User: The target is an XRE-family HTH domain DNA-binding transcriptional regulator from Microbacterium sp. RURRCA19A.

Target: MPSLVRQSDPMNVDEGEHALRRKRVASSIGIFIRETREEKGLSQDSVARISGLSTHAYGCLERGVSPSGRDANPTIDTLLRVSEALEIDLYAIWRIGIRGWQRYSPR

Starting nanobody, numbered sequentially along its chain: EVQLVESGGGLVQPGGSLRLSCTASGMISVADEMGWYRQAPGNQRELAATIIGLRFPNYADSVKGRFTISRDKNTVYLQMNSLKPEDTAVYYCHLLNLTLSSLGIEYWGQGTQVTVSS

In silico complex, binder last:
């Protein structure tokens, strides 16, 4: 018997769930870097300058969005620079991202 | 140097609740990972719950929905509800440094006994 689970377009389903996970990852990273910066008493201006970002772009990163208003998708280089400015290892940011990605349950 | 001081263990009936706390003395970062591991007699130490930062927890499957980890900067808490005899163990506070200067250094508390028995 043929399967009743007929996928009309598995790329569309995968892209939708991927986008939701990426949104959670971006938001989680943004919250984490903001809280770390605030605990250190640093301004967004200060962290942006050290990281080589405009203050606007850095502020967007903390909100989980790109400057164009889409979900943030920073480069590895950007995350390295921000982690160095905050004096934390990129590994901490990566663990936050993994937790956001893995903790999502569509059900 | 960091020292971890635990409290809140004890004896409780099945279905009961306990709240553990652990305070770190010394230089820690909000970015460090803190949490709780447990060891029952005859078993290896195993993860119960950890938290990175102030709001990114992780739980062992055996405690999900019953345990809640939370954290102020230097103090981590474990609210343990619906306790079962299987939760009987020594609970150890744990800290993993995730800062650039101290990456990977771990600290352990001396442990606090939790006993769930009718």
């Amino acid at each position: 018997m043929p399967s009743l689970v007929r996928q009309s377009d598995p790329m569309n389903v995968d892209e939708g769930e991927h986008a939701l996970r990426r949104k959670r990852v971006a938001s989680s990273i943004g919250i984490f870097i903001r809280e770390t910066r605030e605990e250190k008493g640093l301004s967004q201006d200060s962290v942006a300058r050290i990281s080589g970002l405009s203050t606007h772009a850095y502020g967007c990163l903390e909100r989980g969005v790109s400057p164009s208003g889409r979900d943030a998708n920073p480069t590895i280089d950007t995350l390295l620079r921000v982690s160095e400015a905050l004096e934390i290892d990129l590994y901490a940011i990566w663990r936050i991202g993994i937790r956001g990605w893995q903790r999502y349950s569509p059900r | 140097e960091v020292q971890l001081v635990e409290s809140g263990g004890g004896l409780v009936q099945p279905g009961g609740s306990l709240r553990l706390s652990c305070t770190a003395s010394g230089m820690i970062s909000v970015a460090d990972e803190m949490g709780w591991y447990r060891q029952a007699p005859g078993n290896q130490r195993e993860l119960a719950a950890t938290i990175i930062g102030l709001r990114f927890p992780n739980y062992a499957d055996s405690v999900k929905g019953r345990f809640t980890i939370s954290r102020d900067k230097n103090t981590v808490y474990l609210q343990m509800n619906s306790l079962k005899p299987e939760d009987t163990a020594v609970y150890y506070c744990h800290l993993l440094n995730l800062t650039l200067s101290s990456l990977g250094i771990e600290y352990w508390g001396q442990g606090t006994q939790v006993t769930v028995s009718s």

Expert: All structures and binding outcomes here are computed rather than measured.

User: Is G53H, in the nanobody's CDR2, harmful or helpful to the complex?

Expert: Harmful, by prediction. Binder G53 only grazes target F32, and with histidine no reliable bound arrangement emerges. There may be too little room for a ring. The starting design remains the template, the best so far, on which each mutant is built.

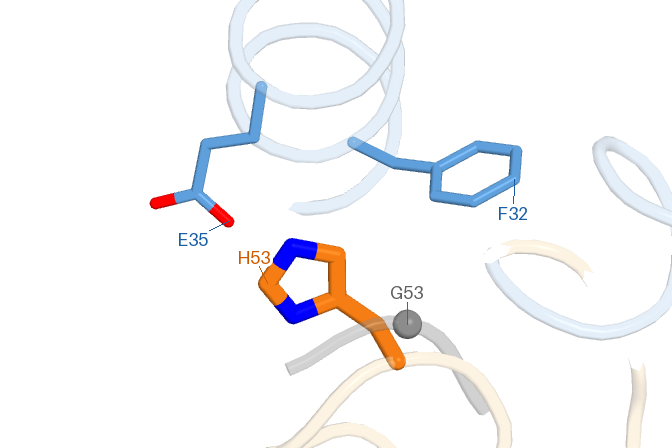
G53H near target F32 and E35, with the old side chain gray, the new one orange and target residues blue. Here and below, any dashes link polar atoms that lie close in one sampled model; the discussion ignores those that don't recur across predictions.

User: If we swap in N58R+L98I, does the binder hold on any differently?

Expert: Yes, it is predicted to lose hold. In the template, CDR2's N58 brushes target R99, while CDR3's L98 packs against target Y91 and A92 and pairs backbones with D89. The mutant cannot be placed with confidence, so neither change can be singled out. Both are dropped.

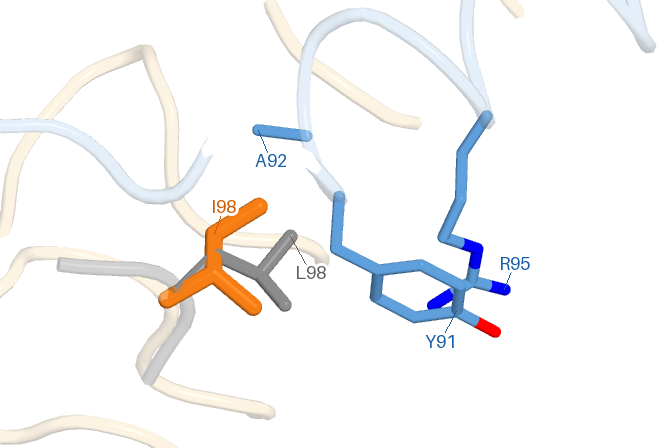
L98I with target Y91, A92 and R95.

User: Might R55N be expected to bind more poorly?

Expert: No; predicted binding is similar. CDR2's R55 lies against target I31 and forms a salt bridge with E35, but sits near the like-charged R34. Asparagine makes just a hydrogen bond to E35, so the lost attraction and the relieved repulsion may cancel. The template keeps arginine.

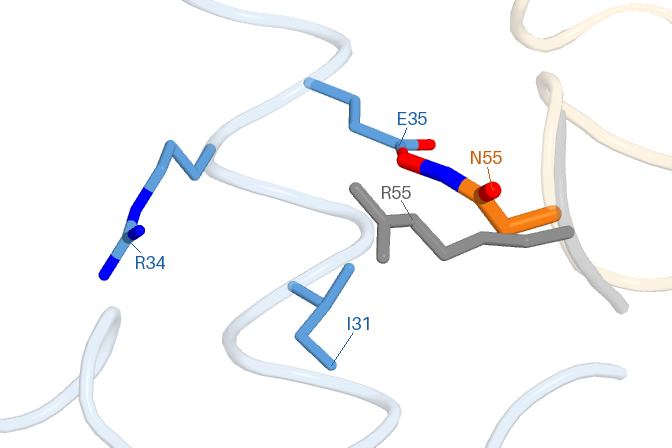
R55N with target I31, R34 and E35.

User: Does T99D harm or help the complex?

Expert: Neither; the prediction is roughly neutral. CDR3's T99 skims target E87, I88 and D89, whereas aspartate forms a salt bridge with target K40. The nearby acids may offset that gain. Threonine stays.

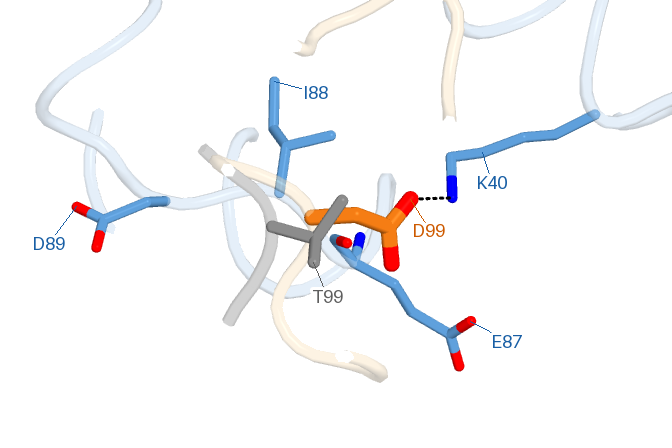
T99D with target K40, E87, I88 and D89.

User: With T50D+F56Y in CDR2, is the binder's hold any different?

Expert: Not really; it is modelled much as before. Position 50 trades a hydrogen bond to target R99 for salt bridges with R95 and R99. Binder Y56 keeps phenylalanine's packing against target S28, F32 and I96, loses I31, and adds hydrogen bonds to the S28 and F32 backbones. One change could be masking the other, and neither is kept.

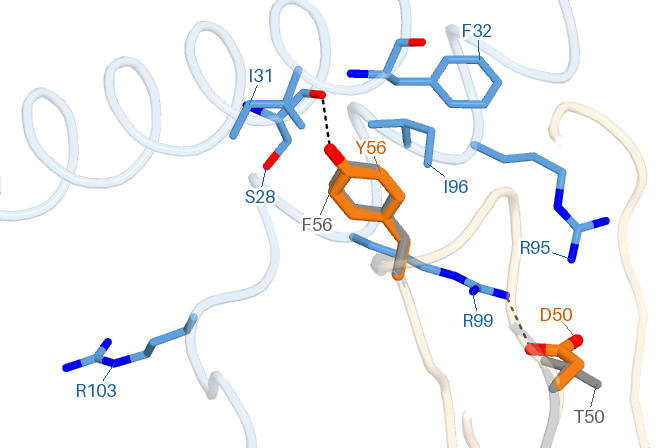
T50D+F56Y with target S28, I31, F32, R95, I96 and R99.

User: Should we expect poorer binding from I51N+L54N?

Expert: Yes, poorer binding is expected. These CDR2 residues make only glancing contact, I51 with target R99 and L54 with target E35, yet the mutant has no dependable pose. The contacts don't explain this; perhaps the hydrophobic side chains support the loop's shape. The template stands.

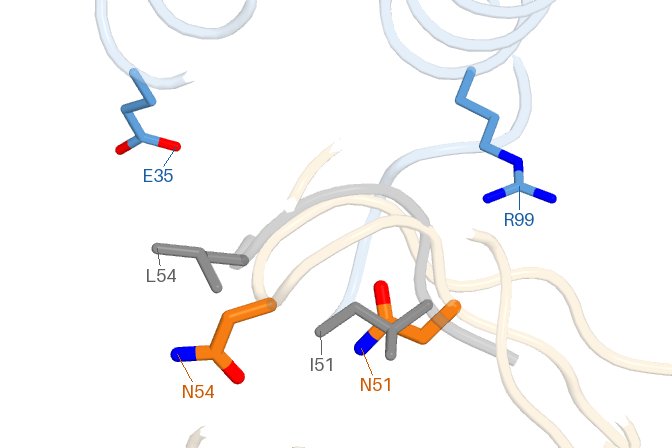
I51N+L54N with target E35 and R99.

User: Is A31L+E33S, in CDR1, harmful or helpful?

Expert: Harmful, the prediction says. Binder A31 nestles against target F32 and I88, and binder E33 forms salt bridges with target R95 and R99. No convincing complex emerges for the mutant. Leucine may crowd a tight spot and serine removes the charge, but their effects can't be separated. Both are discarded.

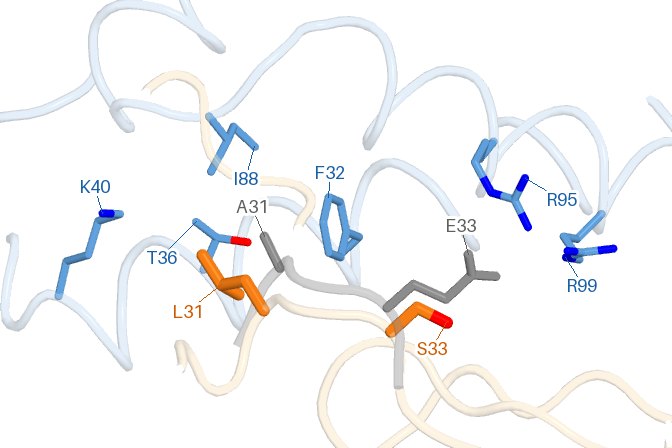
A31L+E33S with target F32, I88, R95 and R99.

User: If we swap in I52L, does the grip change?

Expert: Not really; the predicted grip is about the same. CDR2's I52 rests against target F32, R95, I96 and R99. Leucine, similarly sized and hydrophobic, keeps all but F32, which seems sufficient. Isoleucine stays.

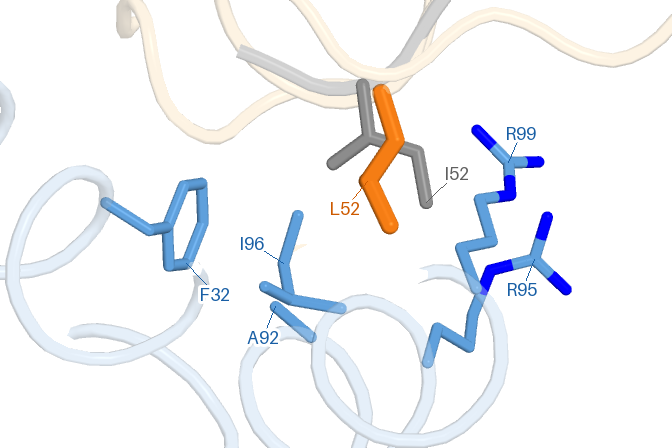
I52L with target F32, R95, I96 and R99.

User: Might G53S+P57S, both in CDR2, bind more poorly?

Expert: No; similar binding is expected. Binder S53 gains a hydrogen bond to target E35, while position 57 loses its backbone hydrogen bond to target R103. In this pairing, a small side chain seems to fit at 53. The template is unchanged.

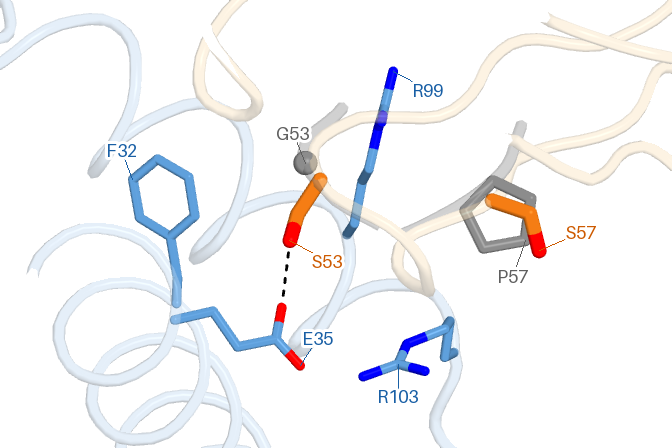
G53S+P57S with target F32, E35, R99 and R103.

User: Is F56D harmful or helpful to the complex?

Expert: It is predicted to be harmful. The binder's F56 ring lies against target S28, I31, F32 and I96, and its backbone hydrogen-bonds to R99. With aspartate, the binder's placement becomes uncertain. A short, charged group probably suits this largely hydrophobic patch poorly. Phenylalanine stays.

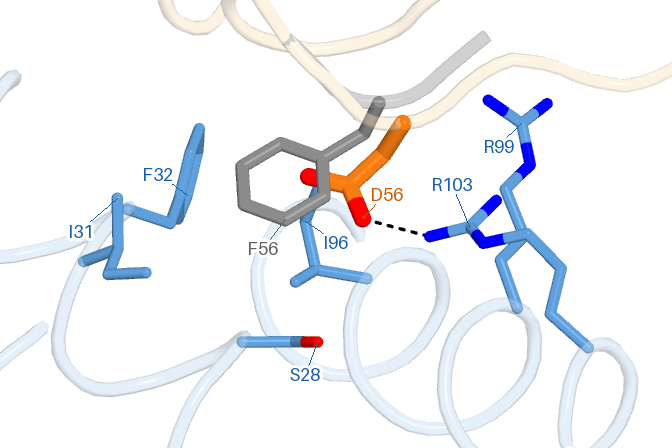
F56D with target S28, I31, F32, I96 and R99.

User: Does swapping in V30I alter the binder's hold?

Expert: Yes, it is predicted to hold on better. CDR1's V30 packs against target E39. Isoleucine also reaches E35 and adds a backbone hydrogen bond to E39, while binder R55 no longer sits close to target R34. The extra carbon plausibly improves the fit along this helix. This mutant becomes the template.

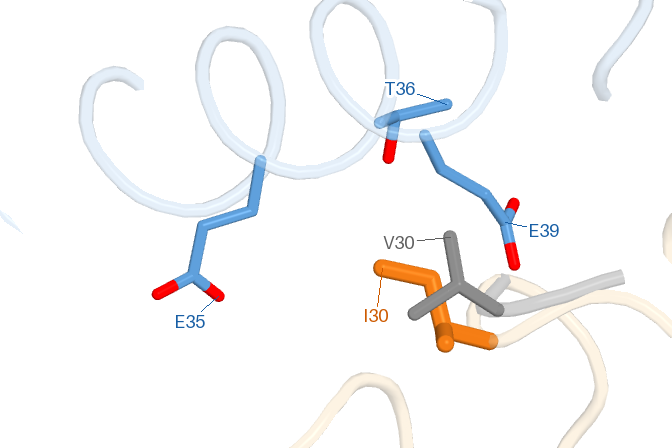
V30I with target E35, T36 and E39.

User: Might I28V+N58D be expected to bind more poorly than that template?

Expert: No; it is expected to bind better. In CDR1, position 28 goes from no lasting contact to brushing target E39. In CDR2, D58 lies against target R99 as asparagine did. Its negative charge may suit that arginine, but no salt bridge appears, and the contacts don't settle which change matters. Both carry forward.

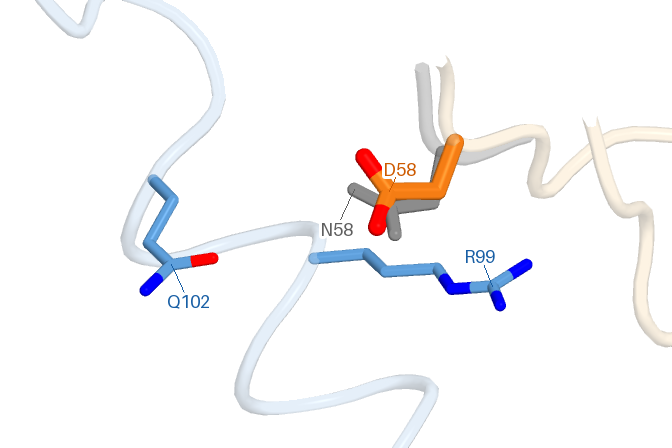
N58D with target R99 and Q102.

User: Does F56Y+P57Q harm or help?

Expert: It does considerable harm in the prediction. Binder Y56 hydrogen-bonds to the backbone of target S28, but loses packing with I31 and F32 and the backbone bond to R99. Binder Q57, like the proline, hardly touches the target, and binder I52 exchanges target R95 for A92. The hydroxyl may displace the ring, though losing proline could also reshape CDR2. Neither is kept.

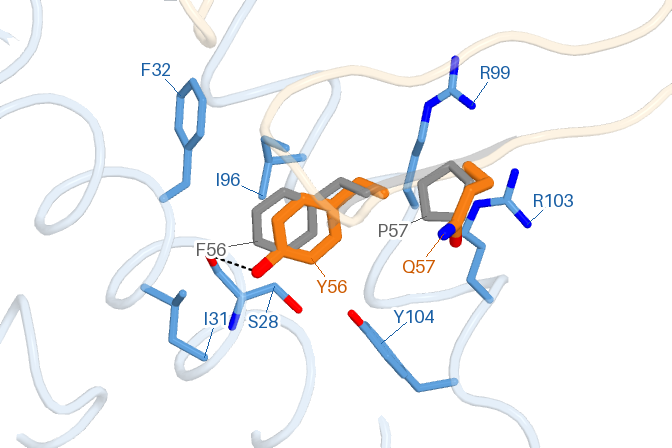
F56Y+P57Q with target S28, I31, F32, I96, R99 and R103.

User: If we swap in F56Y+T99S, does the binder hold on differently?

Expert: Yes, its predicted hold is far weaker. Tyrosine again bonds to target S28 and gives up I31 and F32, and binder I52 also leaves target F32 while gaining A92. Binder S99 skims target E87 and I88 just as threonine does. That points toward tyrosine without isolating it. The template stands.

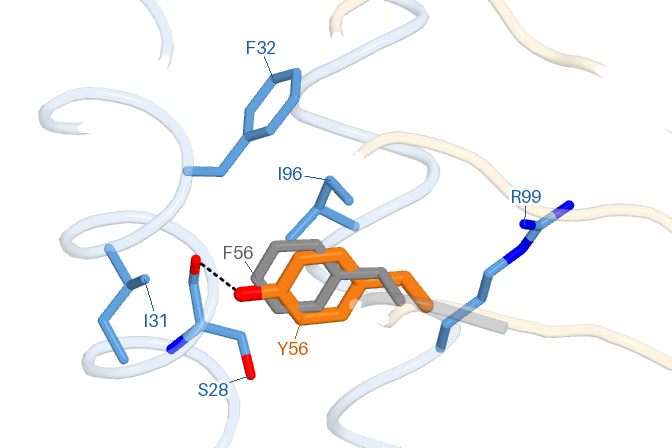
F56Y with target S28, I31, F32, I96 and R99.

User: Would L98F be expected to weaken binding?

Expert: No; better binding is predicted. In CDR3, F98 preserves leucine's backbone bond with target D89 and its packing against Y91 and A92, and extends to R95. The broader ring probably covers more of this helix. F98 joins the template.

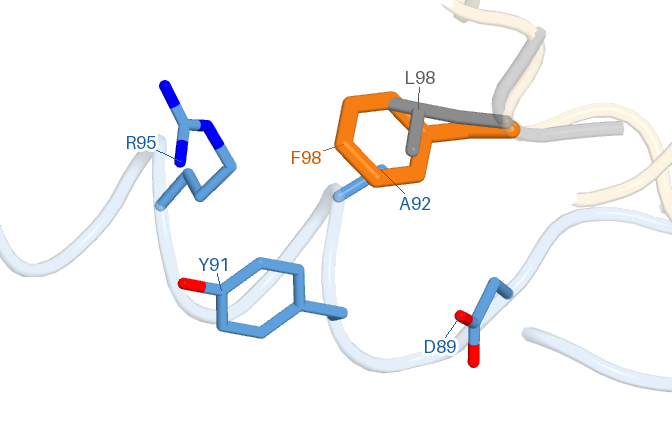
L98F with target D89, Y91, A92 and R95.

User: Is I30T+D58W harmful or helpful?

Expert: Very harmful, as modelled. Binder T30 adds a hydrogen bond to target E39 but loses isoleucine's packing along E35, T36 and E39, and binder A31 loses target I88. Binder W58 still lies against target R99, without the negative charge. Reduced packing, lost charge or added bulk could each contribute. Both changes are dropped.

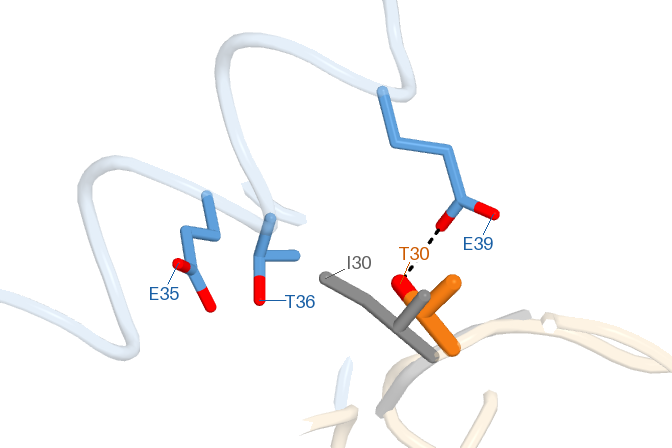
I30T with target E35, T36 and E39.

User: With F98Y+L103R in CDR3, is the hold any different?

Expert: Yes, the computed hold is better. Binder Y98 keeps its backbone bond and its contacts with target Y91 and A92, adds packing against D89, and now meets R95 through a hydrogen bond. Binder R103 rests against target D89 as leucine did, and adds a salt bridge. Both plausibly complement these charged residues, though neither is tested alone. The pair enters the template.

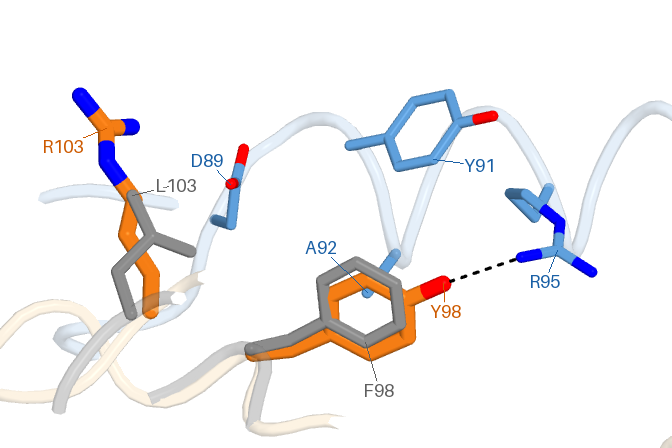
F98Y+L103R with target D89, Y91, A92 and R95.

User: Might Y98S bind more poorly?

Expert: Yes, poorer binding is expected. Serine retains the backbone bond with target D89 but loses the ring's packing and the hydrogen bond to R95. Nearby, binder L100 loses target D89 and gains E84. Serine is probably too small to cover this surface, so tyrosine stays.

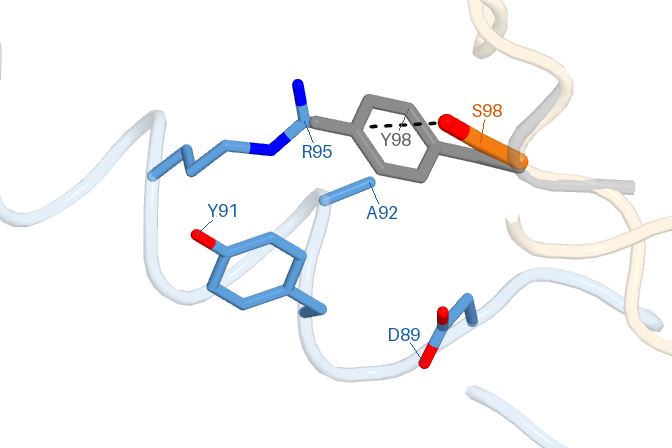
Y98S with target D89, Y91, A92 and R95.

User: Which design is best overall?

Expert: The template carrying I28V+V30I+N58D+L98Y+L103R, which is predicted to bind far better than the starting nanobody.

Its sequence: EVQLVESGGGLVQPGGSLRLSCTASGMVSIADEMGWYRQAPGNQRELAATIIGLRFPDYADSVKGRFTISRDKNTVYLQMNSLKPEDTAVYYCHLLNYTLSSRGIEYWGQGTQVTVSS

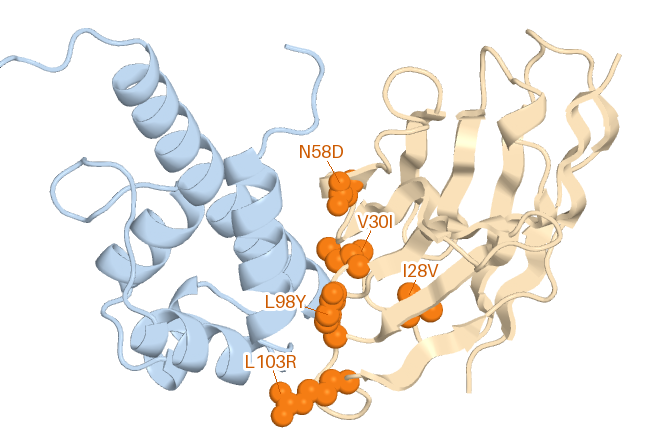
The whole final complex, with the target pale blue, the binder pale orange and side chains that differ from the start as orange spheres.

User: What does this target want from a binder?

Expert: The predictions favor hydrophobic packing around target F32, bordered by matching charges. Binder A31, I52 and F56 supply that packing with a small residue, a branched hydrophobic one and a plain aromatic ring. Isoleucine at binder position 30 fits along target E35 and E39. In CDR3, an aromatic at 98 covers target Y91 and A92, while binder L100 lies along the target's E87 to D89 loop.

Target R95 and R99 are met by acidic or polar partners among binder E33, T50 and D58. Target E35, E39 and D89 pair with the basic binder residues R55, K73 and R103, respectively, although asparagine does about as well at 55.

The predictions argue against histidine at binder position 53, aspartate at 56 and serine at 98. Paired changes also cast doubt on tyrosine at 56, threonine at 30, bulky residues at 31 or 58, losing the acid at 33, and asparagines at 51 and 54. An added hydrogen bond or salt bridge does not assure better predicted binding, especially when packing is lost along with it.